Interviewer: The target ends in a phenylalanine, an aromatic ring at the very tip of the chain. How does the binder meet it?

Designer: With its fourth helix, while its first helix lies against neighbouring helices of the target, the archaeal arsenate reductase ArsC1. All structures and outcomes here are computed rather than measured, and may be mistaken.

Interviewer: The target sequence is: MKLYHNPRCSKSRQTLDLVNNESPEIVLYLKNPLSKQQIKDLITRLKDPISELIRWGDKEAPNKPEHIDSGVIIDILVENPKLMQRPILDNGKVAIICRPPEKSLDLF

The starting minibinder, 93 residues long, is: SQEELDKLAAKTARNIIRVLDYLIKKFPEFAKIFKEMKKELKNAKNTAKSRRKLFRKLKKEIEKFMKTEAKDYPIVNRLLKIILKHIESFLKR

This is the structural model for those sequences.
Amino acid sequence: MKLYHNPRCSKSRQTLDLVNNESPEIVLYLKNPLSKQQIKDLITRLKDPISELIRWGDKEAPNKPEHIDSGVIIDILVENPKLMQRPILDNGKVAIICRPPEKSLDLF
Amino acid sequence: SQEELDKLAAKTARNIIRVLDYLIKKFPEFAKIFKEMKKELKNAKNTAKSRRKLFRKLKKEIEKFMKTEAKDYPIVNRLLKIILKHIESFLKR
């Protein structure tokens, strides 16, 4: 089970605090960015709409296109990993965006 | 330090409440008992001493509930074990 974590994000810290006793692997995706293949695989497991994987409200985000497919998501995240929504909990079969943090409890 | 223990107790209580809120929403048939636990956690004094006493009480109540009303609810029992781990982690201190 992996937690895609940003220590500077309050919801990411709250999710880690909530589930840390279950010993998730902490993935610091800003320090060690995901590869193109890793992003593709994550998208296939995501239960949330894939457009929610991008932080469209960030200053560095491109304008949200009318049509969003996995290719658009991959291109954005390869160029700027900061734009990935967090935290994400991933059990290897299903991945979820933990906003609010207690949404993480769906995977236990 | 006492201040560090008070902060840890407060964090532990917040995490327990998060699990209780999820349980209340997902299992309305058990909402009354979980709401009562949530109320006790919210009304506790902001000290580690007060919360330690409450956590011991809640641990016993949760363990009894798991063996009785929730014995045939594997999802509820898994989530209650998450609460117990938070309590036990704090009580070791």
């Amino acid at each position: 089970m992996k937690l895609y974590h940003n220590p500077r994000c309050s919801k990411s810290r709250q999710t880690l605090d909530l589930v840390n006793n279950e010993s998730p692997e902490i993935v610091l995706y800003l320090k060690n960015p995901l590869s193109k293949q890793q992003i593709k695989d994550l998208i296939t497991r995501l239960k949330d709409p894939i457009s929610e994987l991008i932080r469209w409200g960030d200053k560095e985000a491109p304008n949200k296109p009318e049509h969003i497919d996995s290719g658009v998501i991959i291109d954005i995240l390869v160029e700027n990993p900061k734009l990935m929504q967090r935290p994400i909990l991933d059990n290897g079969k299903v991945a979820i965006i933990c906003r609010p943090p207690e949404k993480s409890l769906d995977l236990f | 330090s006492q201040e560090e223990l008070d902060k840890l107790a407060a964090k532990t209580a917040r995490n327990i409440i998060r699990v209780l809120d999820y349980l209340i929403k997902k299992f309305p048939e058990f909402a009354k008992i979980f709401k009562e636990m949530k109320k006790e956690l919210k009304n506790a004094k902001n000290t580690a001493k007060s919360r330690r006493k409450l956590f011991r009480k809640l641990k016993k109540e949760i363990e009894k509930f798991m063996k009785t009303e929730a014995k045939d609810y594997p999802i509820v029992n898994r989530l209650l074990k998450i609460i117990l781990k938070h309590i036990e982690s704090f009580l070791k201190r």

Will H86L, in the binder's fourth helix, let it engage the target more strongly?

Designer: No, less strongly, by the prediction. H86 rests against target L18 and hydrogen-bonds to its backbone. Leucine has no polar side-chain atoms for that bond and only grazes target D17 and N21. Binder N15 also loses its bond to the target backbone. The starting design remains the incumbent, the best so far.

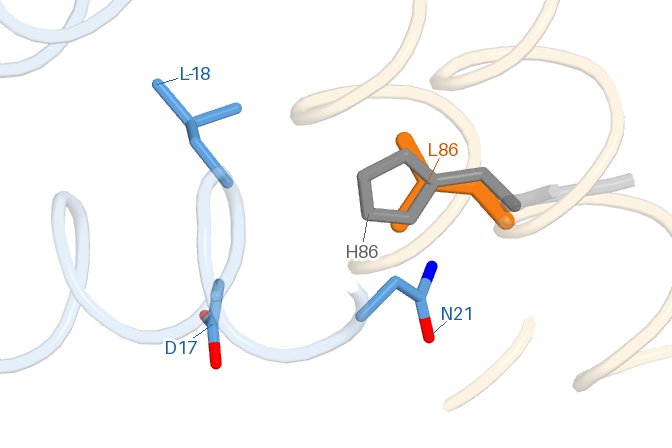
H86L near target D17, L18 and N21, with the old side chain gray, the new one orange and target residues blue. The close-ups each come from a single predicted structure, whose polar contacts are dashed; some don't hold up in repeat predictions, and the text doesn't count them.

Interviewer: Does V19I+I82M+K85R weaken the interaction?

Designer: No, it is predicted to tighten, and this candidate becomes the incumbent. In the first helix, I19 keeps valine's contact with target L105 and adds target L18. In the fourth, the longer M82 still touches target F108 and also reaches E22 and L105. R85 preserves the salt bridge to target E22, though not lysine's packing. Fuller hydrophobic contact may explain the gain, but the replacements share the credit.

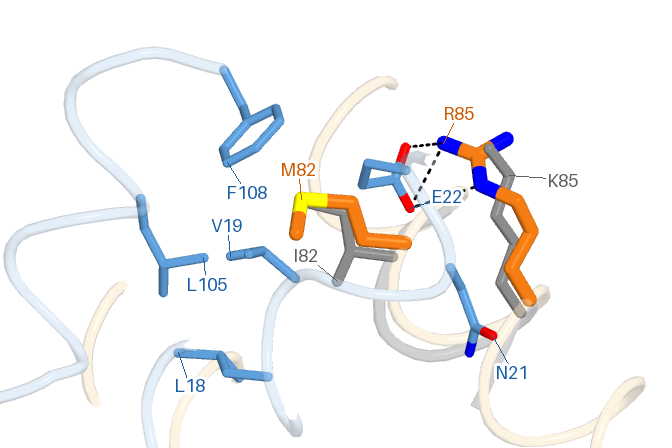
I82M and K85R with target L18, V19, N21, E22, L105 and F108.

Interviewer: Is N15I worth synthesizing if I want tighter binding?

Designer: No, it is expected to bind worse. Binder N15, in the first helix, hydrogen-bonds to the backbone of target D17. Isoleucine lies against target D17 and L18 but cannot make that bond, and binder H86 stops packing on L18. Nonpolar contact seems a poor substitute here.

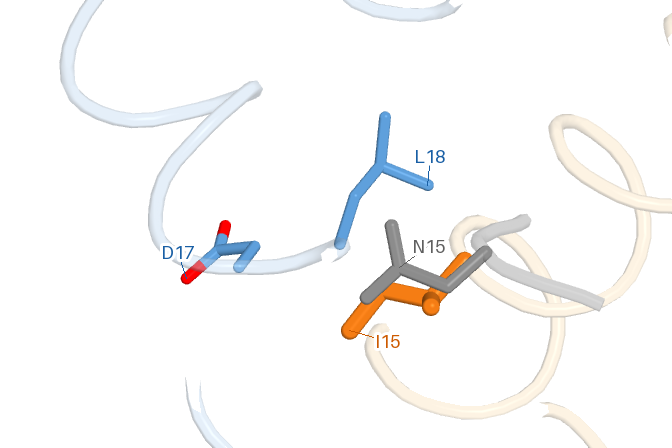
N15I beside target D17 and L18.

Interviewer: Would you class K53R+H86N as enhancing, neutral or detrimental?

Designer: Strongly detrimental, as modelled. Binder position 53, in the third helix, has no lasting target contact either way. N86 keeps the hydrogen bond that histidine makes to target N21 in the incumbent, but loses both the bond and the packing at target L18. That is the likelier cause, and new contacts from binder R85 and S89 do not compensate.

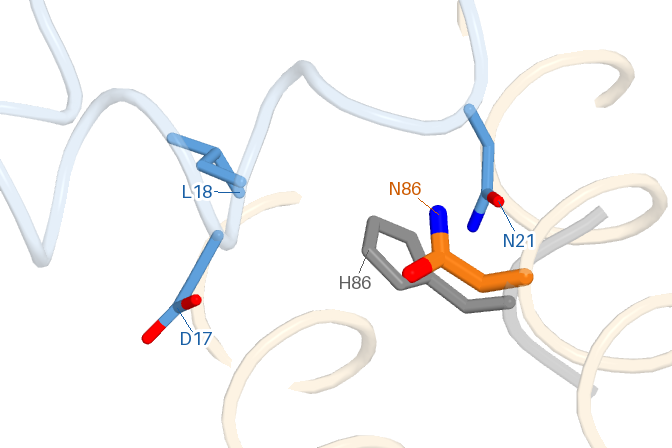
H86N with target D17, L18 and N21.

Interviewer: Will K11D+R18Y+R78K give a stronger hold?

Designer: No, a much weaker one is predicted. In the first helix, D11 replaces a salt bridge to target D17 with two negative charges close together. Y18 gives up the salt bridge to target E102, though it bonds to Q14 and packs more widely. K78, in the fourth helix, still touches target F108. The binder shifts, and its N15, L79 and M82 lose contacts. Repulsion is a plausible cause, but it is not isolated.

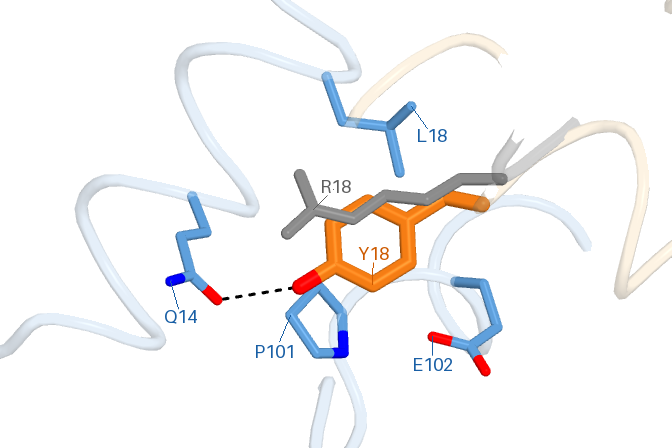
R18Y among target Q14, L18, P101 and E102.

Interviewer: Does A9G loosen the complex?

Designer: No, the computed interaction is essentially unaffected. Position 9 is in the binder's first helix, and neither residue makes steady contact with the target. Glycine generally suits helices less well than alanine, but no clear cost appears, and the incumbent stays.

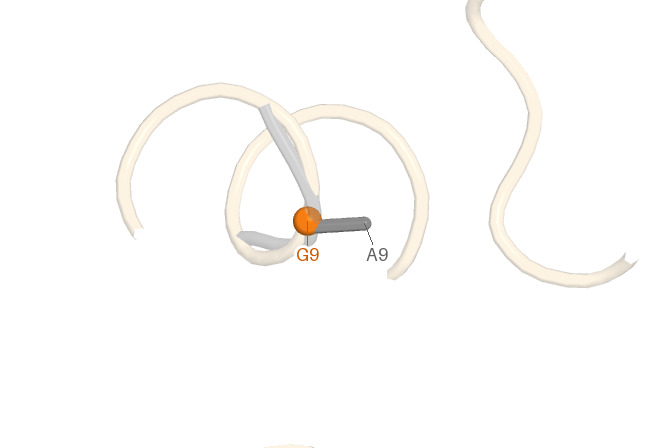
A9G, with no target residue close enough to be drawn.

Interviewer: Is R78W worth making?

Designer: No, it is predicted to bind far worse. Tryptophan lies against target F108, as arginine does, but binder M82 loses its own contact with that ring. The bulky indole may disturb how the neighbouring side chains fit around it.

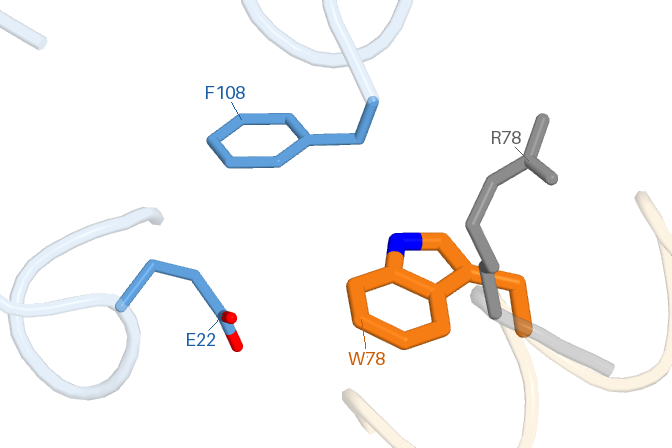
R78W with target E22 and F108.

Interviewer: How would you classify N15K+R18N+L79S?

Designer: As highly detrimental in the prediction. This removes the binder residues that bond to the backbone of target D17, pair with E102 and pack against L105. The candidate has no reliable modelled placement, so I cannot describe new contacts or divide the blame.

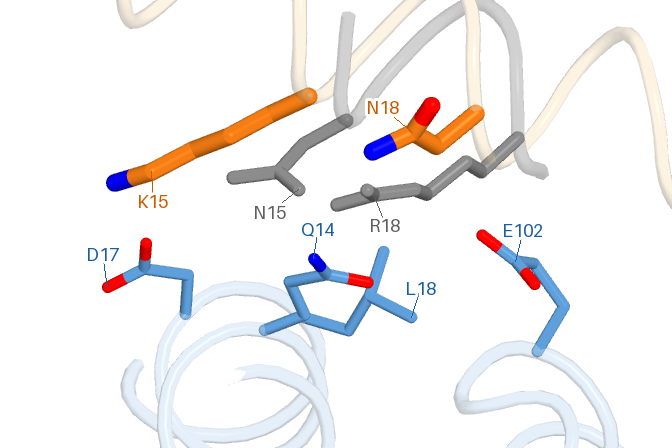
R18N and N15K with target Q14, D17, L18 and E102.

Interviewer: Will N15W make the binder engage more strongly?

Designer: No, it is expected to engage far less strongly. Tryptophan bonds to the backbone of target L18 instead of D17. Binder K11 loses its salt bridge to D17, and binder I19 loses touch with L18, although binder R18 and K26 gain polar contacts. Together with the isoleucine result, this suggests the spot suits a small polar group that reaches D17's backbone.

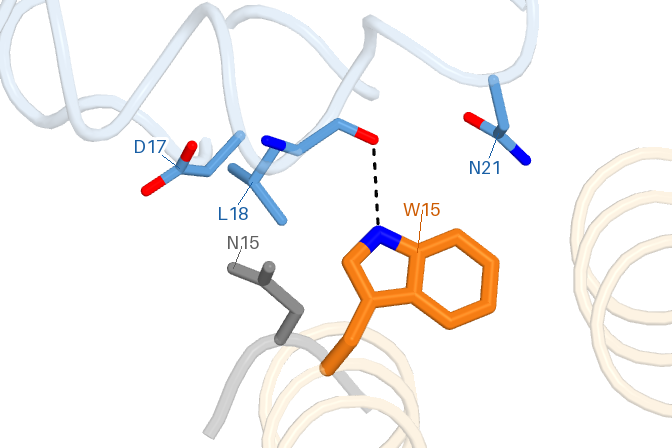
N15W beside target D17, L18 and N21.

Interviewer: Does H86V+S89D weaken binding?

Designer: Yes, the predicted weakening is large. Valine loses histidine's hydrogen bonds and its packing on target L18, and merely brushes N21. Binder position 89, a helical turn further on, only skims target N21 with either residue. The visible losses are at 86, though the added negative charge could contribute.

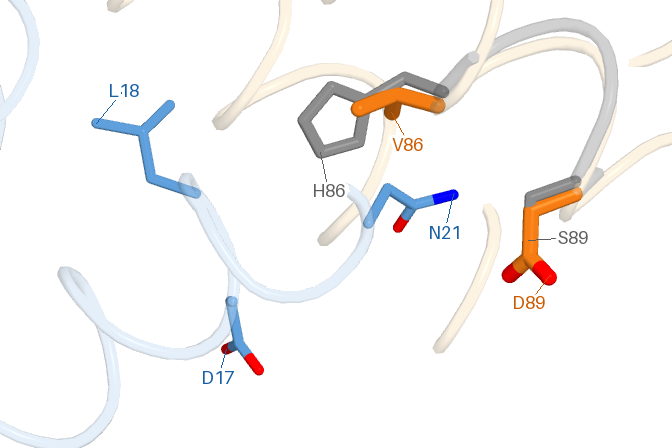
H86V and S89D near target D17, L18 and N21.

Interviewer: Would L79Y+M82L repay synthesis?

Designer: No, it is predicted to bind much worse. In the incumbent, both fourth-helix residues press on target L105, and M82 also spans E22 and F108. A larger ring beside a shorter, branched side chain may fit poorly, but the complex is too uncertain for the contacts to tell us.

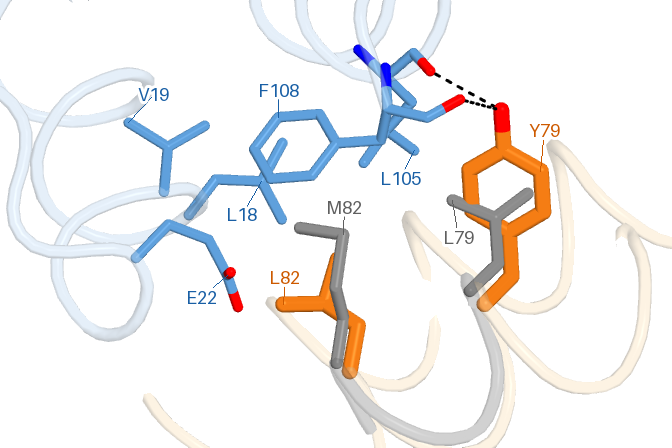
M82L and L79Y with target L18, V19, E22, L105 and F108.

Interviewer: Is R18T enhancing, neutral or detrimental?

Designer: Enhancing, as computed, and it becomes the incumbent. Binder R18 touches target Q14 and forms a salt bridge with E102. Threonine gives those up, stays against E102 and gains contact with target L18. An exposed salt bridge can be worth little once water and side-chain flexibility are accounted for, so compact packing may serve better.

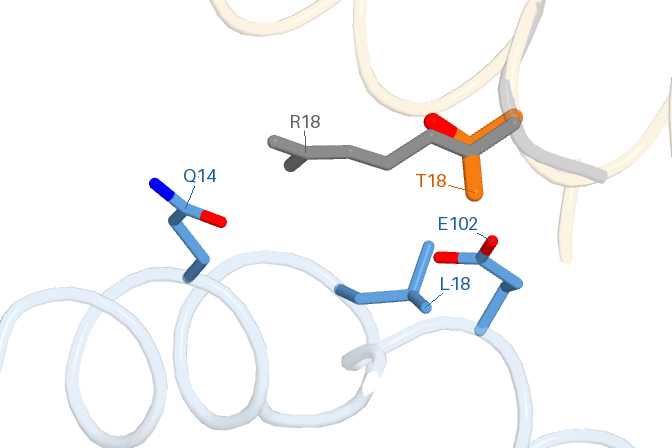
R18T with target Q14, L18 and E102.

Interviewer: Will L79H+R93Q strengthen the engagement?

Designer: Yes, it is predicted to, and both replacements enter the incumbent. Histidine keeps leucine's packing on target L105, adds a hydrogen bond to its backbone and touches F108. Binder R78 gains a bond to the backbone of F108 too. Position 93, the binder's last, has no steady contact before or after, so H79 is the likelier source, though it is not tried alone.

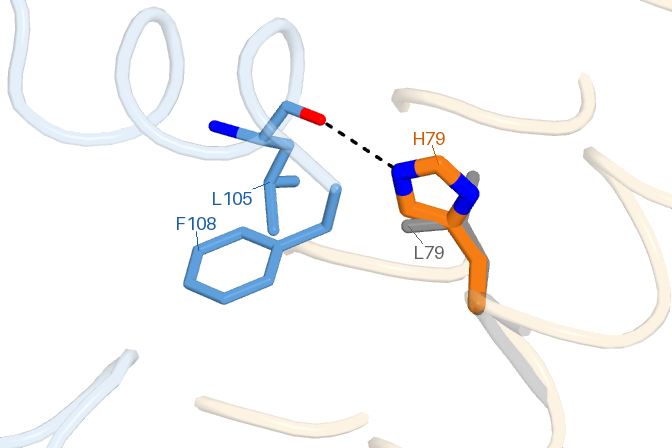
L79H beside target L105 and F108.

Interviewer: Does Y22L weaken the interaction?

Designer: Yes, the prediction is weaker. Binder Y22, in the first helix, lies across target L105 and D106 and hydrogen-bonds to D106. Leucine keeps only the L105 contact. Binder R78 also loses its bond to F108, and H79 its packing on L105, so the tyrosine may help hold this whole corner in place.

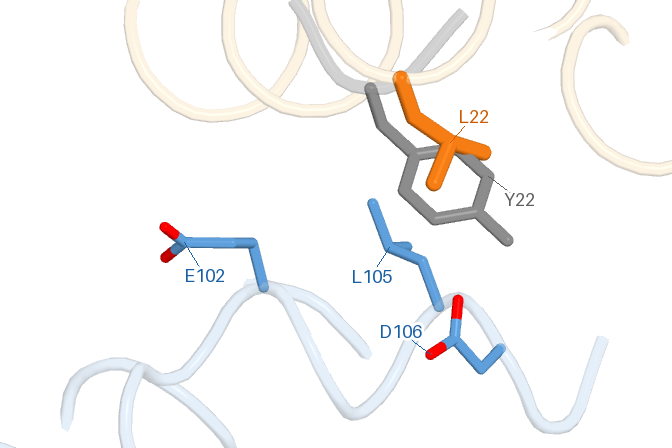
Y22L with target E102, L105 and D106.

Interviewer: Should I make R85K+H86Y for tighter binding?

Designer: No, its expected binding is far worse. K85 retains the salt bridge to target E22. Y86 bonds to the backbones of target D17 and L18 and packs against L18 and N21, but the hydrogen bond to N21 goes, as does binder Y22's packing on target D106. These contacts do not fully explain so large a drop.

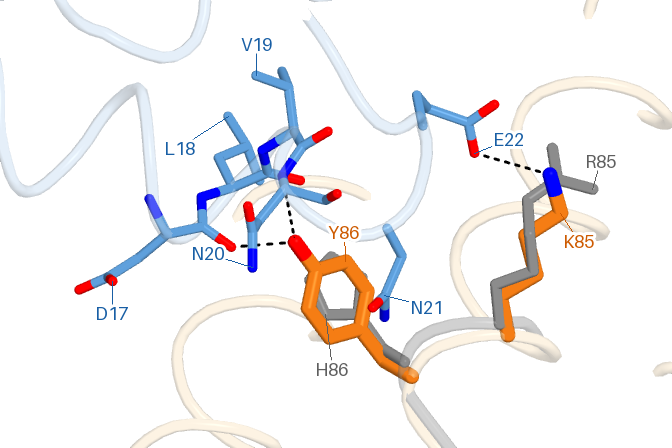
H86Y and R85K along the target stretch from D17 to E22.

Interviewer: Where does I19V+H79R fall: enhancing, neutral or detrimental?

Designer: It is modelled as severely detrimental. Binder V19 still touches target L105 but no longer reaches target L18. R79 bonds to the backbones of target L105 and F108, yet stops packing on L105. Either loss of packing could matter, and the extra hydrogen bond does not make up for them.

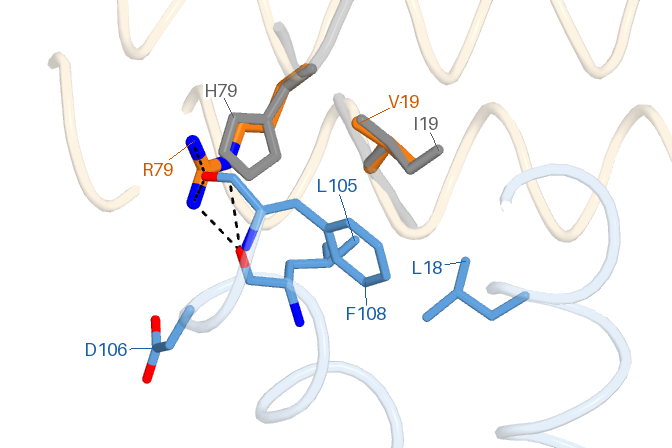
H79R and I19V with target L18, L105, D106 and F108.

Interviewer: Will N15D+R78Q+R85Q let the binder grip more firmly?

Designer: No, much less firmly, by the prediction. The original binder residues bond to the backbones of target D17 and F108 and form the salt bridge to E22. The replacements remove two positive charges and add a negative one, which probably suits this acidic surface badly. No dependable binding arrangement emerges, so that is only an inference.

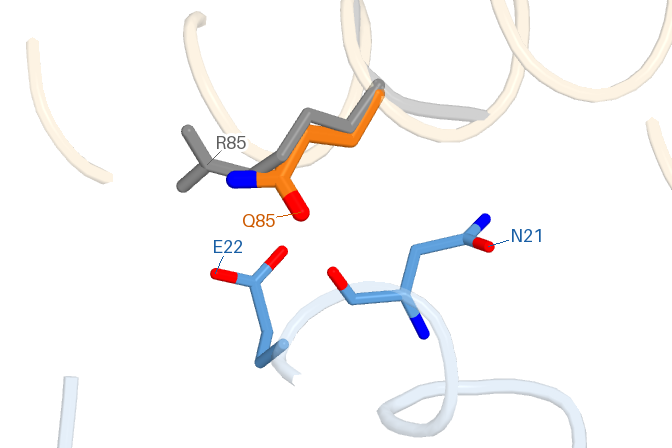
R85Q near target N21 and E22, with the candidate laid onto the incumbent's pose.

Interviewer: Does H79N weaken the binder's hold?

Designer: Yes, greatly, as computed. Asparagine hardly reaches target L105, losing the backbone bond and the contact with F108. Binder Y22 stops packing on target D106, although binder K26 gains a salt bridge there. Polarity alone seems insufficient at 79 without histidine's reach and flat ring.

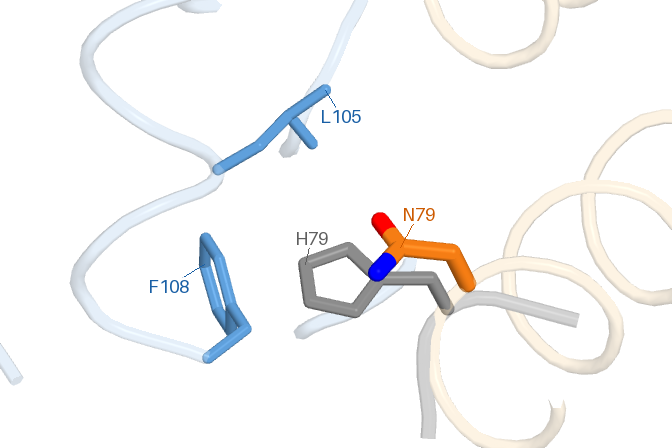
H79N beside target L105 and F108.

Interviewer: Which design comes out best overall?

Designer: The one carrying R18T+V19I+L79H+I82M+K85R+R93Q. It is predicted to bind far better than the starting design, and its interface is modelled with confidence.

Its sequence is: SQEELDKLAAKTARNIITILDYLIKKFPEFAKIFKEMKKELKNAKNTAKSRRKLFRKLKKEIEKFMKTEAKDYPIVNRHLKMILRHIESFLKQ

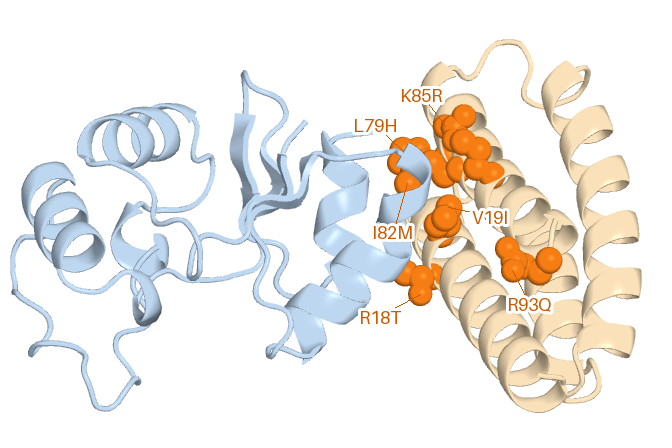
The final complex, with the target pale blue, the binder pale orange and side chains that differ from the start as orange spheres.

Interviewer: So what does this target want from a binder?

Designer: The predictions favor close packing over target L18, L105 and F108, supported by hydrogen bonds to the target backbone. On the binder's first helix, that means a compact threonine at 18, isoleucine at 19, asparagine at 15 for the backbone of target D17, and tyrosine at 22 for target D106. On the fourth, they favor flexible methionine at 82 and histidines at 79 and 86, each packing on a target leucine while bonding to its backbone. Binder R78 meets the terminal phenylalanine, and K11 and R85 pair with target D17 and E22.

They disfavor tryptophan at 15 or 78, and trading the polar side chains at 15, 22 or 86 for purely nonpolar ones. Acidic residues facing target D17 also look unfavorable, though that evidence comes from combined replacements. A salt bridge is not always worth keeping, as position 18 suggests, and extra hydrogen bonds do not reliably help when the surrounding packing is lost.